Side-chain preferences of a minibinder against a HEAT repeat protein

A phenylalanine on a target helix, ringed by aliphatic side chains from the binder, marks the site considered here. The target is a HEAT repeat domain-containing protein from Syntrophomonadaceae, possibly one domain of it, and the binder has 75 residues.

Target: MSKFDFIDGKIDEDQIQLWCEEFFFNMLNLLNAFFSHVDIKDAAERMSLIPFDQLVCDQLQDESEEVRAIASKRIMELAEIEISHLEAYGD

Starting binder: SSDLERLQRELAKSSLSEAQEKQLAVLAIRAVLRGKSEAEIEEIMSGMSEEERAVFEAAVAVARSHIGDDLLANQ

The two are predicted to dock like this:
Amino acid sequence: MSKFDFIDGKIDEDQIQLWCEEFFFNMLNLLNAFFSHVDIKDAAERMSLIPFDQLVCDQLQDESEEVRAIASKRIMELAEIEISHLEAYGD
Amino acid sequence: SSDLERLQRELAKSSLSEAQEKQLAVLAIRAVLRGKSEAEIEEIMSGMSEEERAVFEAAVAVARSHIGDDLLANQ
């Protein structure tokens, strides 16, 4: 059973985006718990090595290839934004 | 909270590199997300050093306590 509602037989990419956002920030919270004493530069470096697209594909393995492709793209866009933020502001 | 404190203690006494610690944390997160049993977790650990096992086991405990039911509910 798909986690996502299809509208007129089409994938609702907004639902995939929202799922990716929740997944991403849950994983960020978990990783921050793992590495709570990392300084700002080290945190950005560690995040850049995390295979978010692989994690998303593993979690969505029962979904269609189209859903996994969209989710992979959206999660990597989120990761890129967060890495840029950490490099600029150290947060 | 106590699981996080245990993980932090294992990481602090570990001689593993940051890359190794990250790999173990990612492996632990993936195992929990996939719903691996205790037996399957033990099998993953069979190729690990004692130091790697200590960190991995603590990471699994943290991952289980932080990953919400919604993330696991696609079973």
């Amino acid at each position: 059973m798909s986690k996502f509602d299809f509208i007129d037989g089409k994938i609702d990419e907004d639902q995939i985006q929202l799922w990716c956002e929740e997944f991403f920030f849950n994983m960020l919270n978990l990783l921050n718990a793992f590495f709570s004493h990392v300084d700002i530069k080290d945190a950005a470096e560690r995040m850049s090595l995390i295979p978010f697209d692989q994690l998303v594909c593993d979690q969505l393995q029962d979904e269609s290839e189209e859903v996994r492709a969209i989710a992979s793209k959206r999660i990597m866009e989120l990761a890129e934004i967060e890495i840029s933020h950490l490099e600029a502001y150290g947060d | 909270s106590s699981d996080l404190e245990r993980l932090q203690r294992e990481l602090a006494k570990s001689s593993l590199s940051e890359a190794q610690e990250k790999q173990l944390a990612v492996l632990a997160i993936r195992a929990v997300l996939r719903g691996k049993s205790e037996a399957e977790i033990e099998e993953i650990m069979s190729g690990m050093s004692e130091e790697e096992r200590a960190v991995f086991e603590a990471a699994v405990a943290v991952a289980r306590s932080h990953i919400g039911d919604d993330l696991l509910a696609n079973q």

That phenylalanine is Phe34, and the binder initially meets it with Leu7, Ala25, Ile29, Ala59 and Val62. All structures here are modelled, so every effect on binding is a prediction rather than a measurement. Each candidate carries mutations in the parent, the best binder so far, and is compared with it.

The variant isoleucine 29 to methionine shows a predicted loss of affinity. From helix 2, Ile29 rests on target Leu30 and Phe34, whereas the candidate cannot be placed reliably. A flexible chain may fill this space less well than a rigid one.

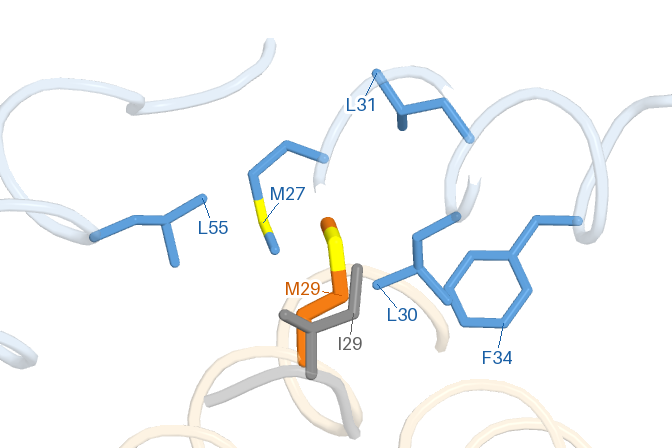
Isoleucine 29 (gray) to methionine (orange), with target Leu30 and Phe34 among the residues in blue. Only one of the repeated predictions is pictured each time, with dashes for its possible hydrogen bonds; the text counts only contacts that most of the models share.

Under leucine 11 to valine with isoleucine 29 to leucine, modelled binding is worse. Leu11, in helix 1, grazes target Phe34, so both mutations alter that ring's surroundings. No dependable pose emerges, and their effects cannot be separated.

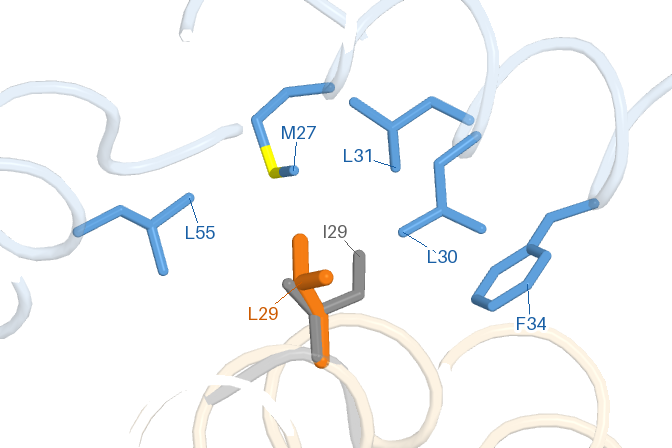
Isoleucine 29 to leucine, overlaid on the parent's pose, near target Leu30 and Phe34.

Owing to isoleucine 67 to leucine, the complex is expected to weaken. This loop residue lies against target Leu30 in the parent. The candidate's placement is uncertain, suggesting that branching matters even at constant size.

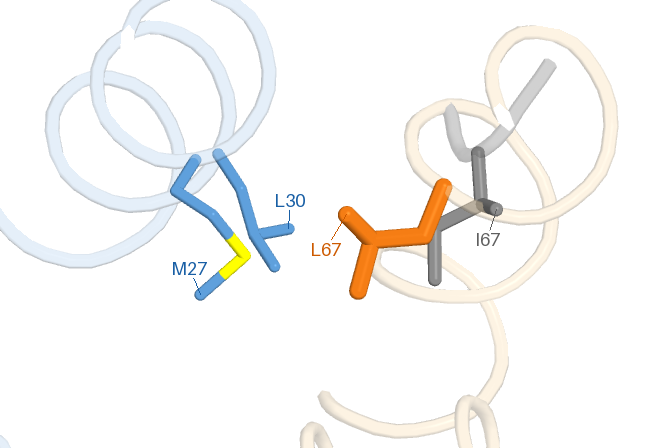
Isoleucine 67 to leucine beside target Met27 and Leu30.

For valine 62 to phenylalanine, computed binding deteriorates relative to the parent. Val62 touches target Phe34 from helix 4, where a ring may be too bulky; the model finds no convincing arrangement.

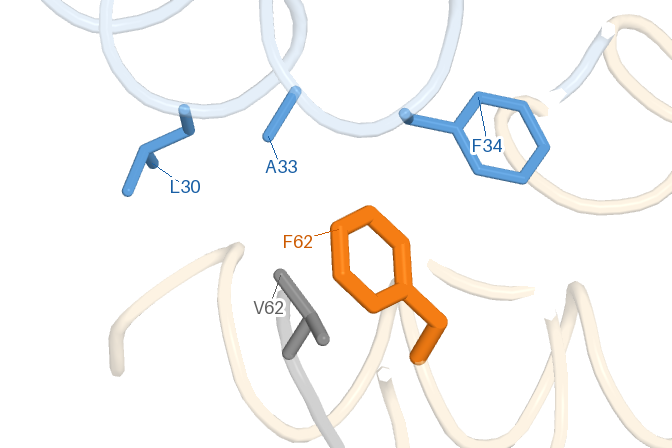
Valine 62 to phenylalanine with target Leu30, Ala33 and Phe34.

According to the model, leucine 7 to tyrosine with leucine 33 to valine likely diminishes binding. These leucines, in helices 1 and 2, meet target Phe34 and Phe23 respectively. Either enlarging the first or shortening the second could explain the unresolved pose.

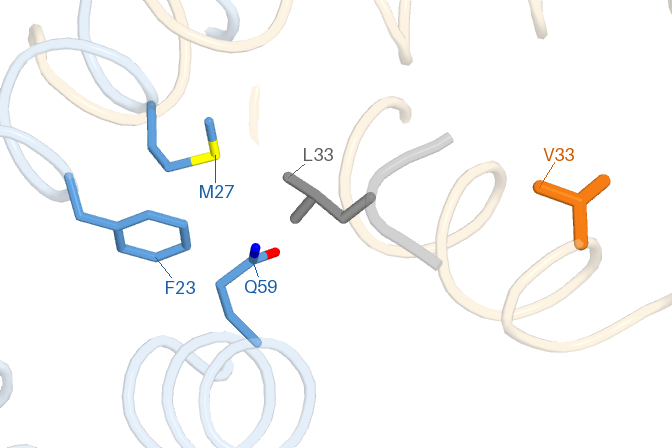
Leucine 33 to valine, overlaid on the parent's pose, near target Phe23, Met27 and Gln59.

The variant alanine 63 to tyrosine loses predicted affinity. Ala63, in helix 4, only brushes target Leu30, but the candidate's lack of a settled pose suggests that this light contact conceals no room for a ring.

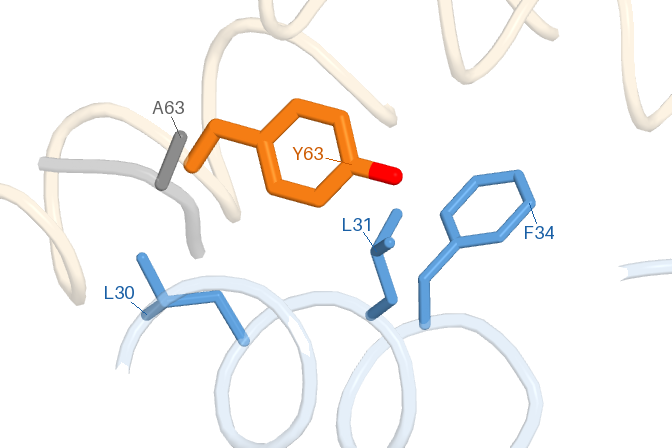
Alanine 63 to tyrosine with target Leu30, Leu31 and Phe34.

Under histidine 66 to tryptophan, binding is predicted to be worse. His66 leans on target Leu30 from helix 4. The larger indole may not fit there, although no trustworthy pose is available to show it.

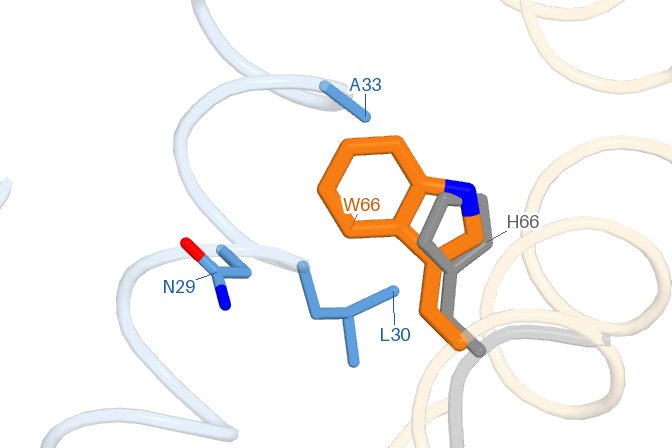
Histidine 66 to tryptophan beside target Asn29, Leu30 and Ala33.

Owing to alanine 59 to isoleucine with asparagine 74 to valine, the modelled complex weakens. Ala59 in helix 4 abuts target Phe34, while loop residue Asn74 has no lasting partner. Crowding at Phe34 is plausible, but the pose is uncertain and neither mutation is isolated.

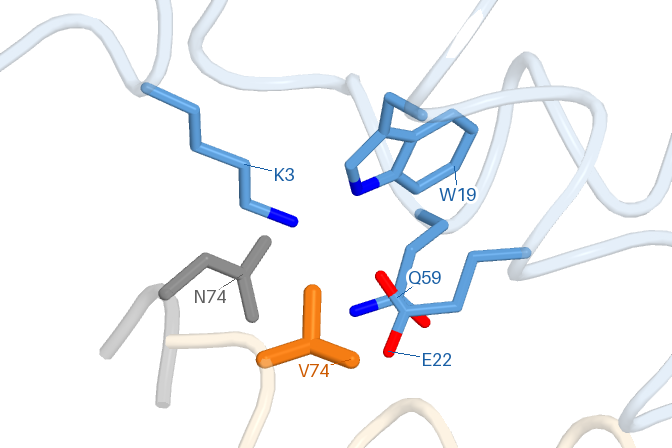
Asparagine 74 to valine, overlaid on the parent's pose, with target Lys3, Trp19 and Glu22.

For lysine 22 to serine with isoleucine 29 to phenylalanine, predicted binding improves, and this candidate becomes the parent. In helix 2, Lys22 lies along target Leu49 and Ile50, whereas Ser22 merely skims Arg46. Phe29 keeps target Leu30 and exchanges Phe34 for Phe23, Asn26 and Met27, a largely nonpolar patch that may suit a broad ring. The binder shifts, bringing its Leu7 and Gln8 onto target Ala33 and giving up contacts with target Phe35, Pro51 and Gln54. Neither mutation can be credited alone.

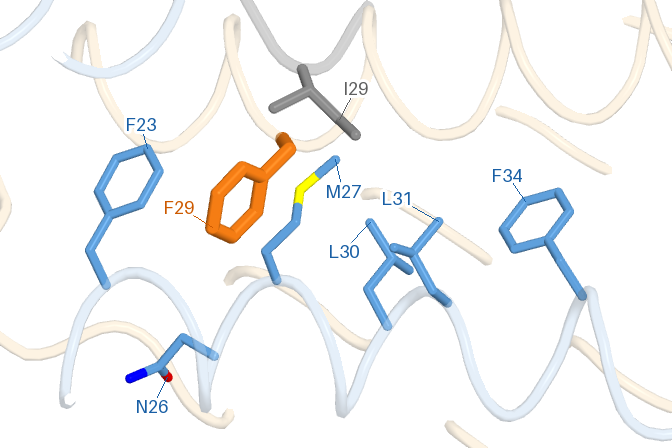
Isoleucine 29 to phenylalanine among target Phe23, Asn26, Met27 and Leu30.

The model indicates that leucine 4 to glutamine likely enhances binding greatly, and the mutation is retained. In helix 1, a nonpolar contact with target Ala33 gives way to a hydrogen bond to the backbone of target Asn29, which an amide can make and leucine cannot. Binder Arg34 also gains a bond to the backbone of target Asp58, and both bonds may contribute.

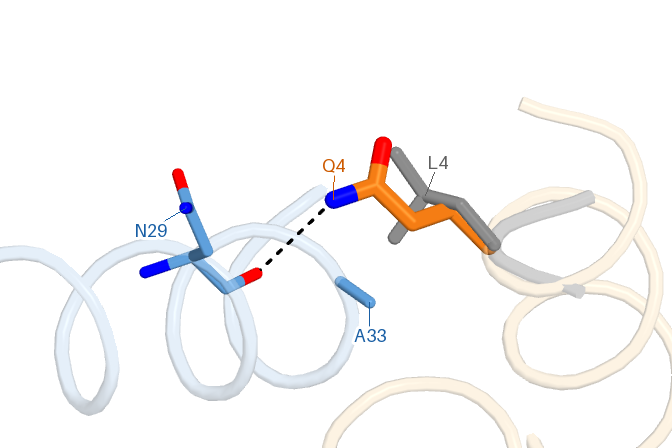
Leucine 4 to glutamine beside target Asn29 and Ala33.

In this parent, the variant isoleucine 67 to leucine shows a large predicted loss of affinity. Leu67 still touches target Asn26 but lacks the hydrogen bond that the Ile67 backbone makes to it. Despite new contacts elsewhere, hydrogen bonds to target Asp58 and Gln59 also disappear. Branching near the backbone may help shape this loop.

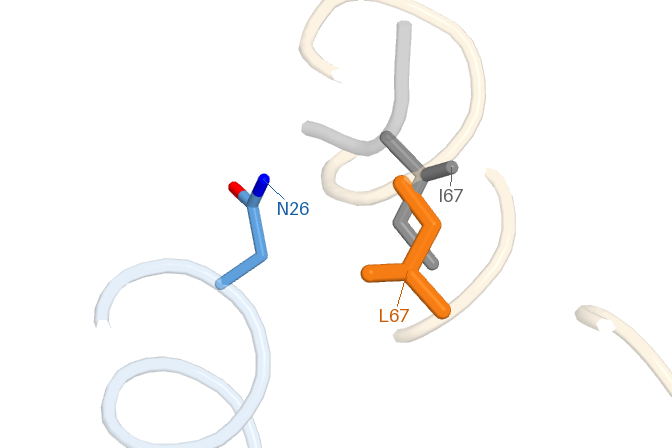
Isoleucine 67 to leucine beside target Asn26.

Under leucine 7 to valine, computed binding is far worse. Leu7 covers target Ala33 and Phe34; valine is probably too short to do so, and the candidate has no reliable placement.

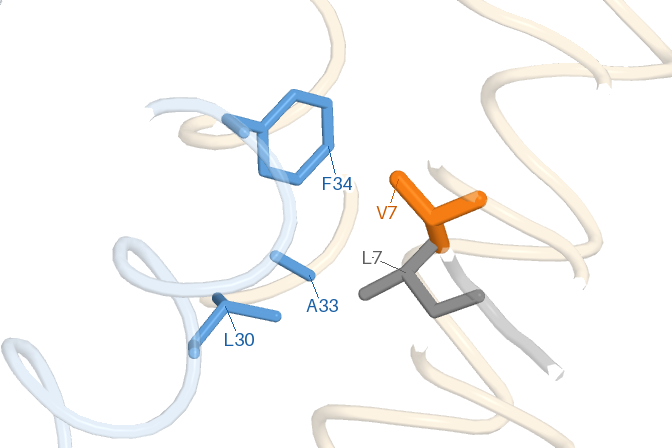
Leucine 7 to valine with target Leu30, Ala33 and Phe34.

Owing to leucine 72 to tryptophan with asparagine 74 to tyrosine, the predicted complex weakens sharply. The Leu72 backbone bonds to target Lys3, and Asn74 to the backbone of target Met1. Afterwards Trp72 has no stable contact, Tyr74 rests on Lys3, and binder Asp70 loses its backbone bond to target Trp19. Aromatic bulk seems a poor substitute for the loop's hydrogen bonds.

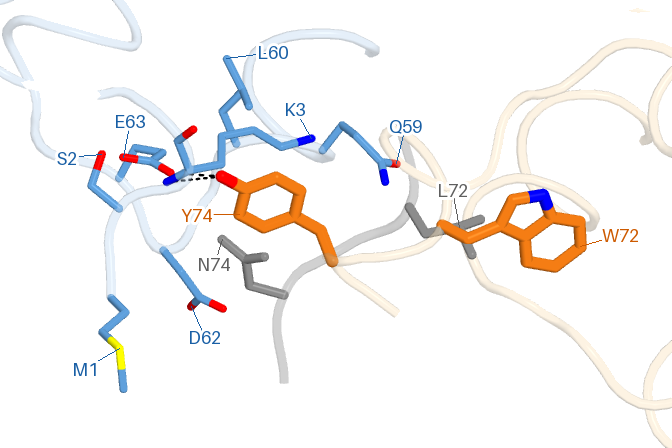
Leucine 72 to tryptophan and asparagine 74 to tyrosine, with target Met1, Lys3 and Gln59.

For leucine 33 to phenylalanine with histidine 66 to threonine, modelled binding deteriorates severely. Leu33 meets target Phe23 and Gln59, bonding to the latter through its backbone, while His66 grazes target Asn26 and Asn29. The candidate docks differently, with Phe33 just reaching target Arg46 and Thr66 unengaged. Either mutation could be responsible.

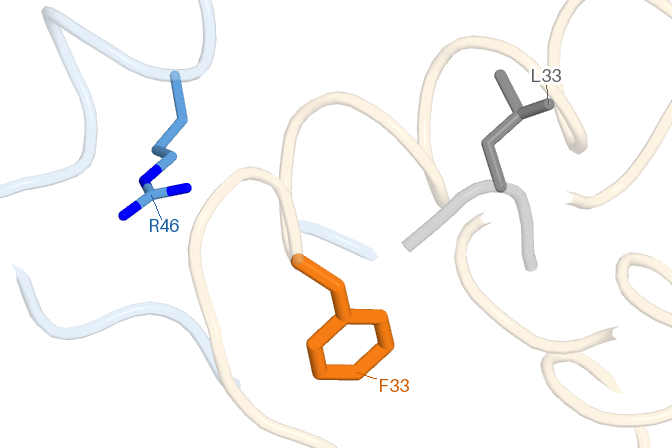
Leucine 33 to phenylalanine near target Arg46, with the parent overlaid on the new pose.

By the model's account, glutamate 21 to glutamine with leucine 33 to tyrosine likely diminishes binding. Position 21, in helix 2, stays on target Phe34, but its salt bridge to Arg46 becomes a hydrogen bond. Tyr33 adds contact with target Asn26 yet loses the backbone bond to Gln59. Binder Ile67 and Asp70 lose backbone bonds too, perhaps because the ring disturbs the loop.

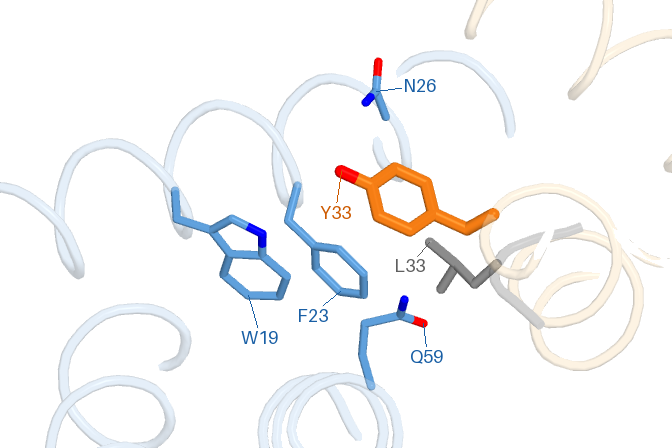
Leucine 33 to tyrosine among target Trp19, Phe23, Asn26 and Gln59.

The variant valine 55 to arginine suffers a large loss of predicted affinity. Val55, in helix 4, adjoins target Phe34, where a long, charged side chain is probably hard to bury. No credible pose results.

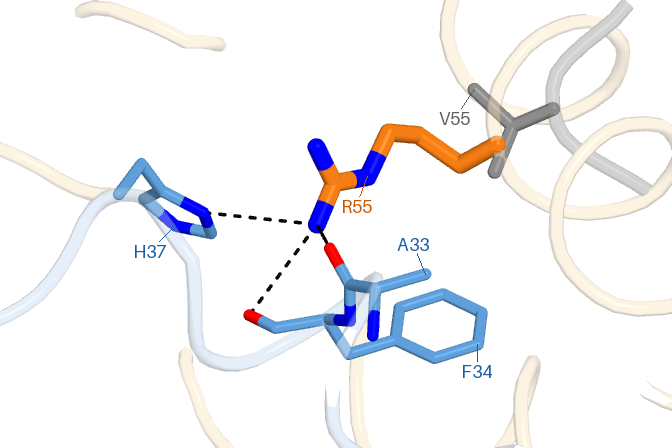
Valine 55 to arginine with target Ala33, Phe34 and His37.

Under leucine 72 to phenylalanine, binding is expected to be worse. The backbone bond to target Lys3 gives way to glancing contacts with Lys3 and Gln59, suggesting that this side chain influences where the loop's main chain lies.

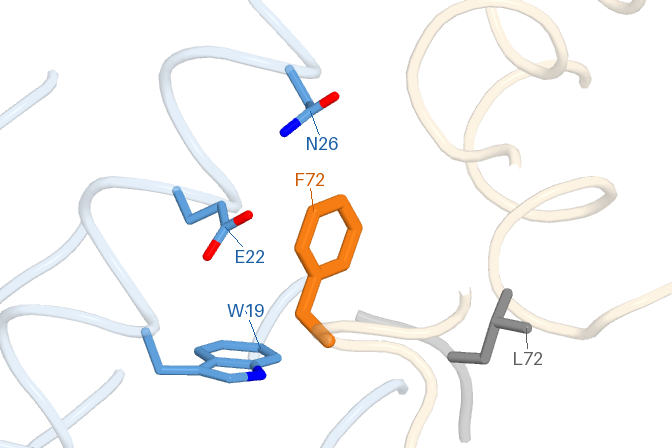
Leucine 72 to phenylalanine near target Trp19, Glu22 and Asn26, with the parent overlaid on the new pose.

Owing to glutamate 21 to methionine, the computed complex strengthens, and the mutation is carried forward. Met21 forgoes the salt bridge to target Arg46 but touches Phe35 as well as Phe34. Binder Glu18 gains contact with target Phe35 and Val38, and binder Gln8 bonds to target Ser36. Nonpolar cover for the two rings apparently outweighs the charge pair.

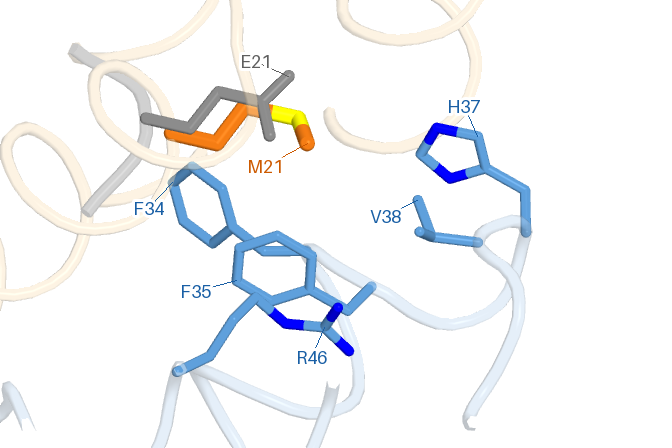
Glutamate 21 to methionine with target Phe34, Phe35, Val38 and Arg46.

For arginine 34 to lysine with leucine 72 to threonine, predicted binding deteriorates greatly. In this parent, Arg34 of helix 2 only skims target Asp58, Gln59 and Gln61, whereas Lys34 forms a salt bridge with Asp58. However, Thr72 loses the backbone bond to target Lys3, and helix 2 loses contacts with target Phe34 and Phe35. These losses may outweigh the bridge, though neither mutation is isolated.

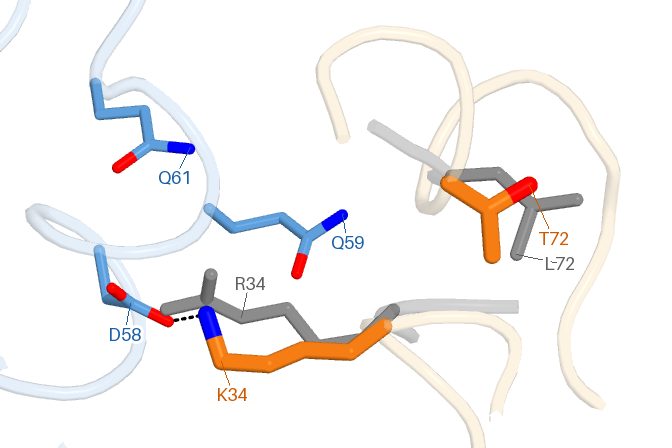
Arginine 34 to lysine and leucine 72 to threonine, with target Asp58, Gln59 and Gln61.

The best design combines leucine 4 to glutamine, glutamate 21 to methionine, lysine 22 to serine and isoleucine 29 to phenylalanine. It is predicted to bind far better than the starting binder, with a confidently modelled interface.

Final binder: SSDQERLQRELAKSSLSEAQMSQLAVLAFRAVLRGKSEAEIEEIMSGMSEEERAVFEAAVAVARSHIGDDLLANQ

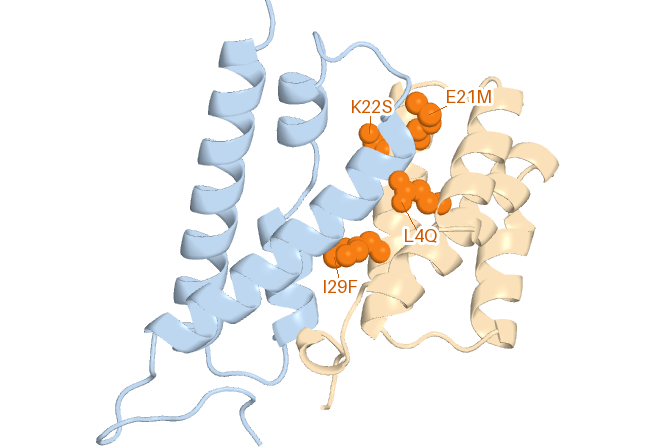
The final complex, with the target pale blue, the binder pale orange and the mutated side chains as orange spheres.

The predictions favor a closely fitted nonpolar surface around target Leu30, Phe34 and Phe35. On the binder, this means leucine at 7, methionine at 21 and small side chains at 55, 59, 62 and 63. Phe29, assessed only together with Ser22, extends the surface to target Phe23 alongside Leu33, whose replacements all fare worse, albeit in paired mutations.

Around this core, the predictions favor glutamine at binder position 4, although its hydrogen bond is not among the final contacts, and histidine at 66, which finally bonds to target Asn29. In the binder's loop, Leu71 covers target Trp19 and Phe23, while Ile67 and Leu72 maintain backbone bonds to target Asn26 and Lys3. The changes to avoid are adding bulk or charge on the contact face of helix 4, shortening Leu7, and trading the loop's hydrogen bonds for larger side chains.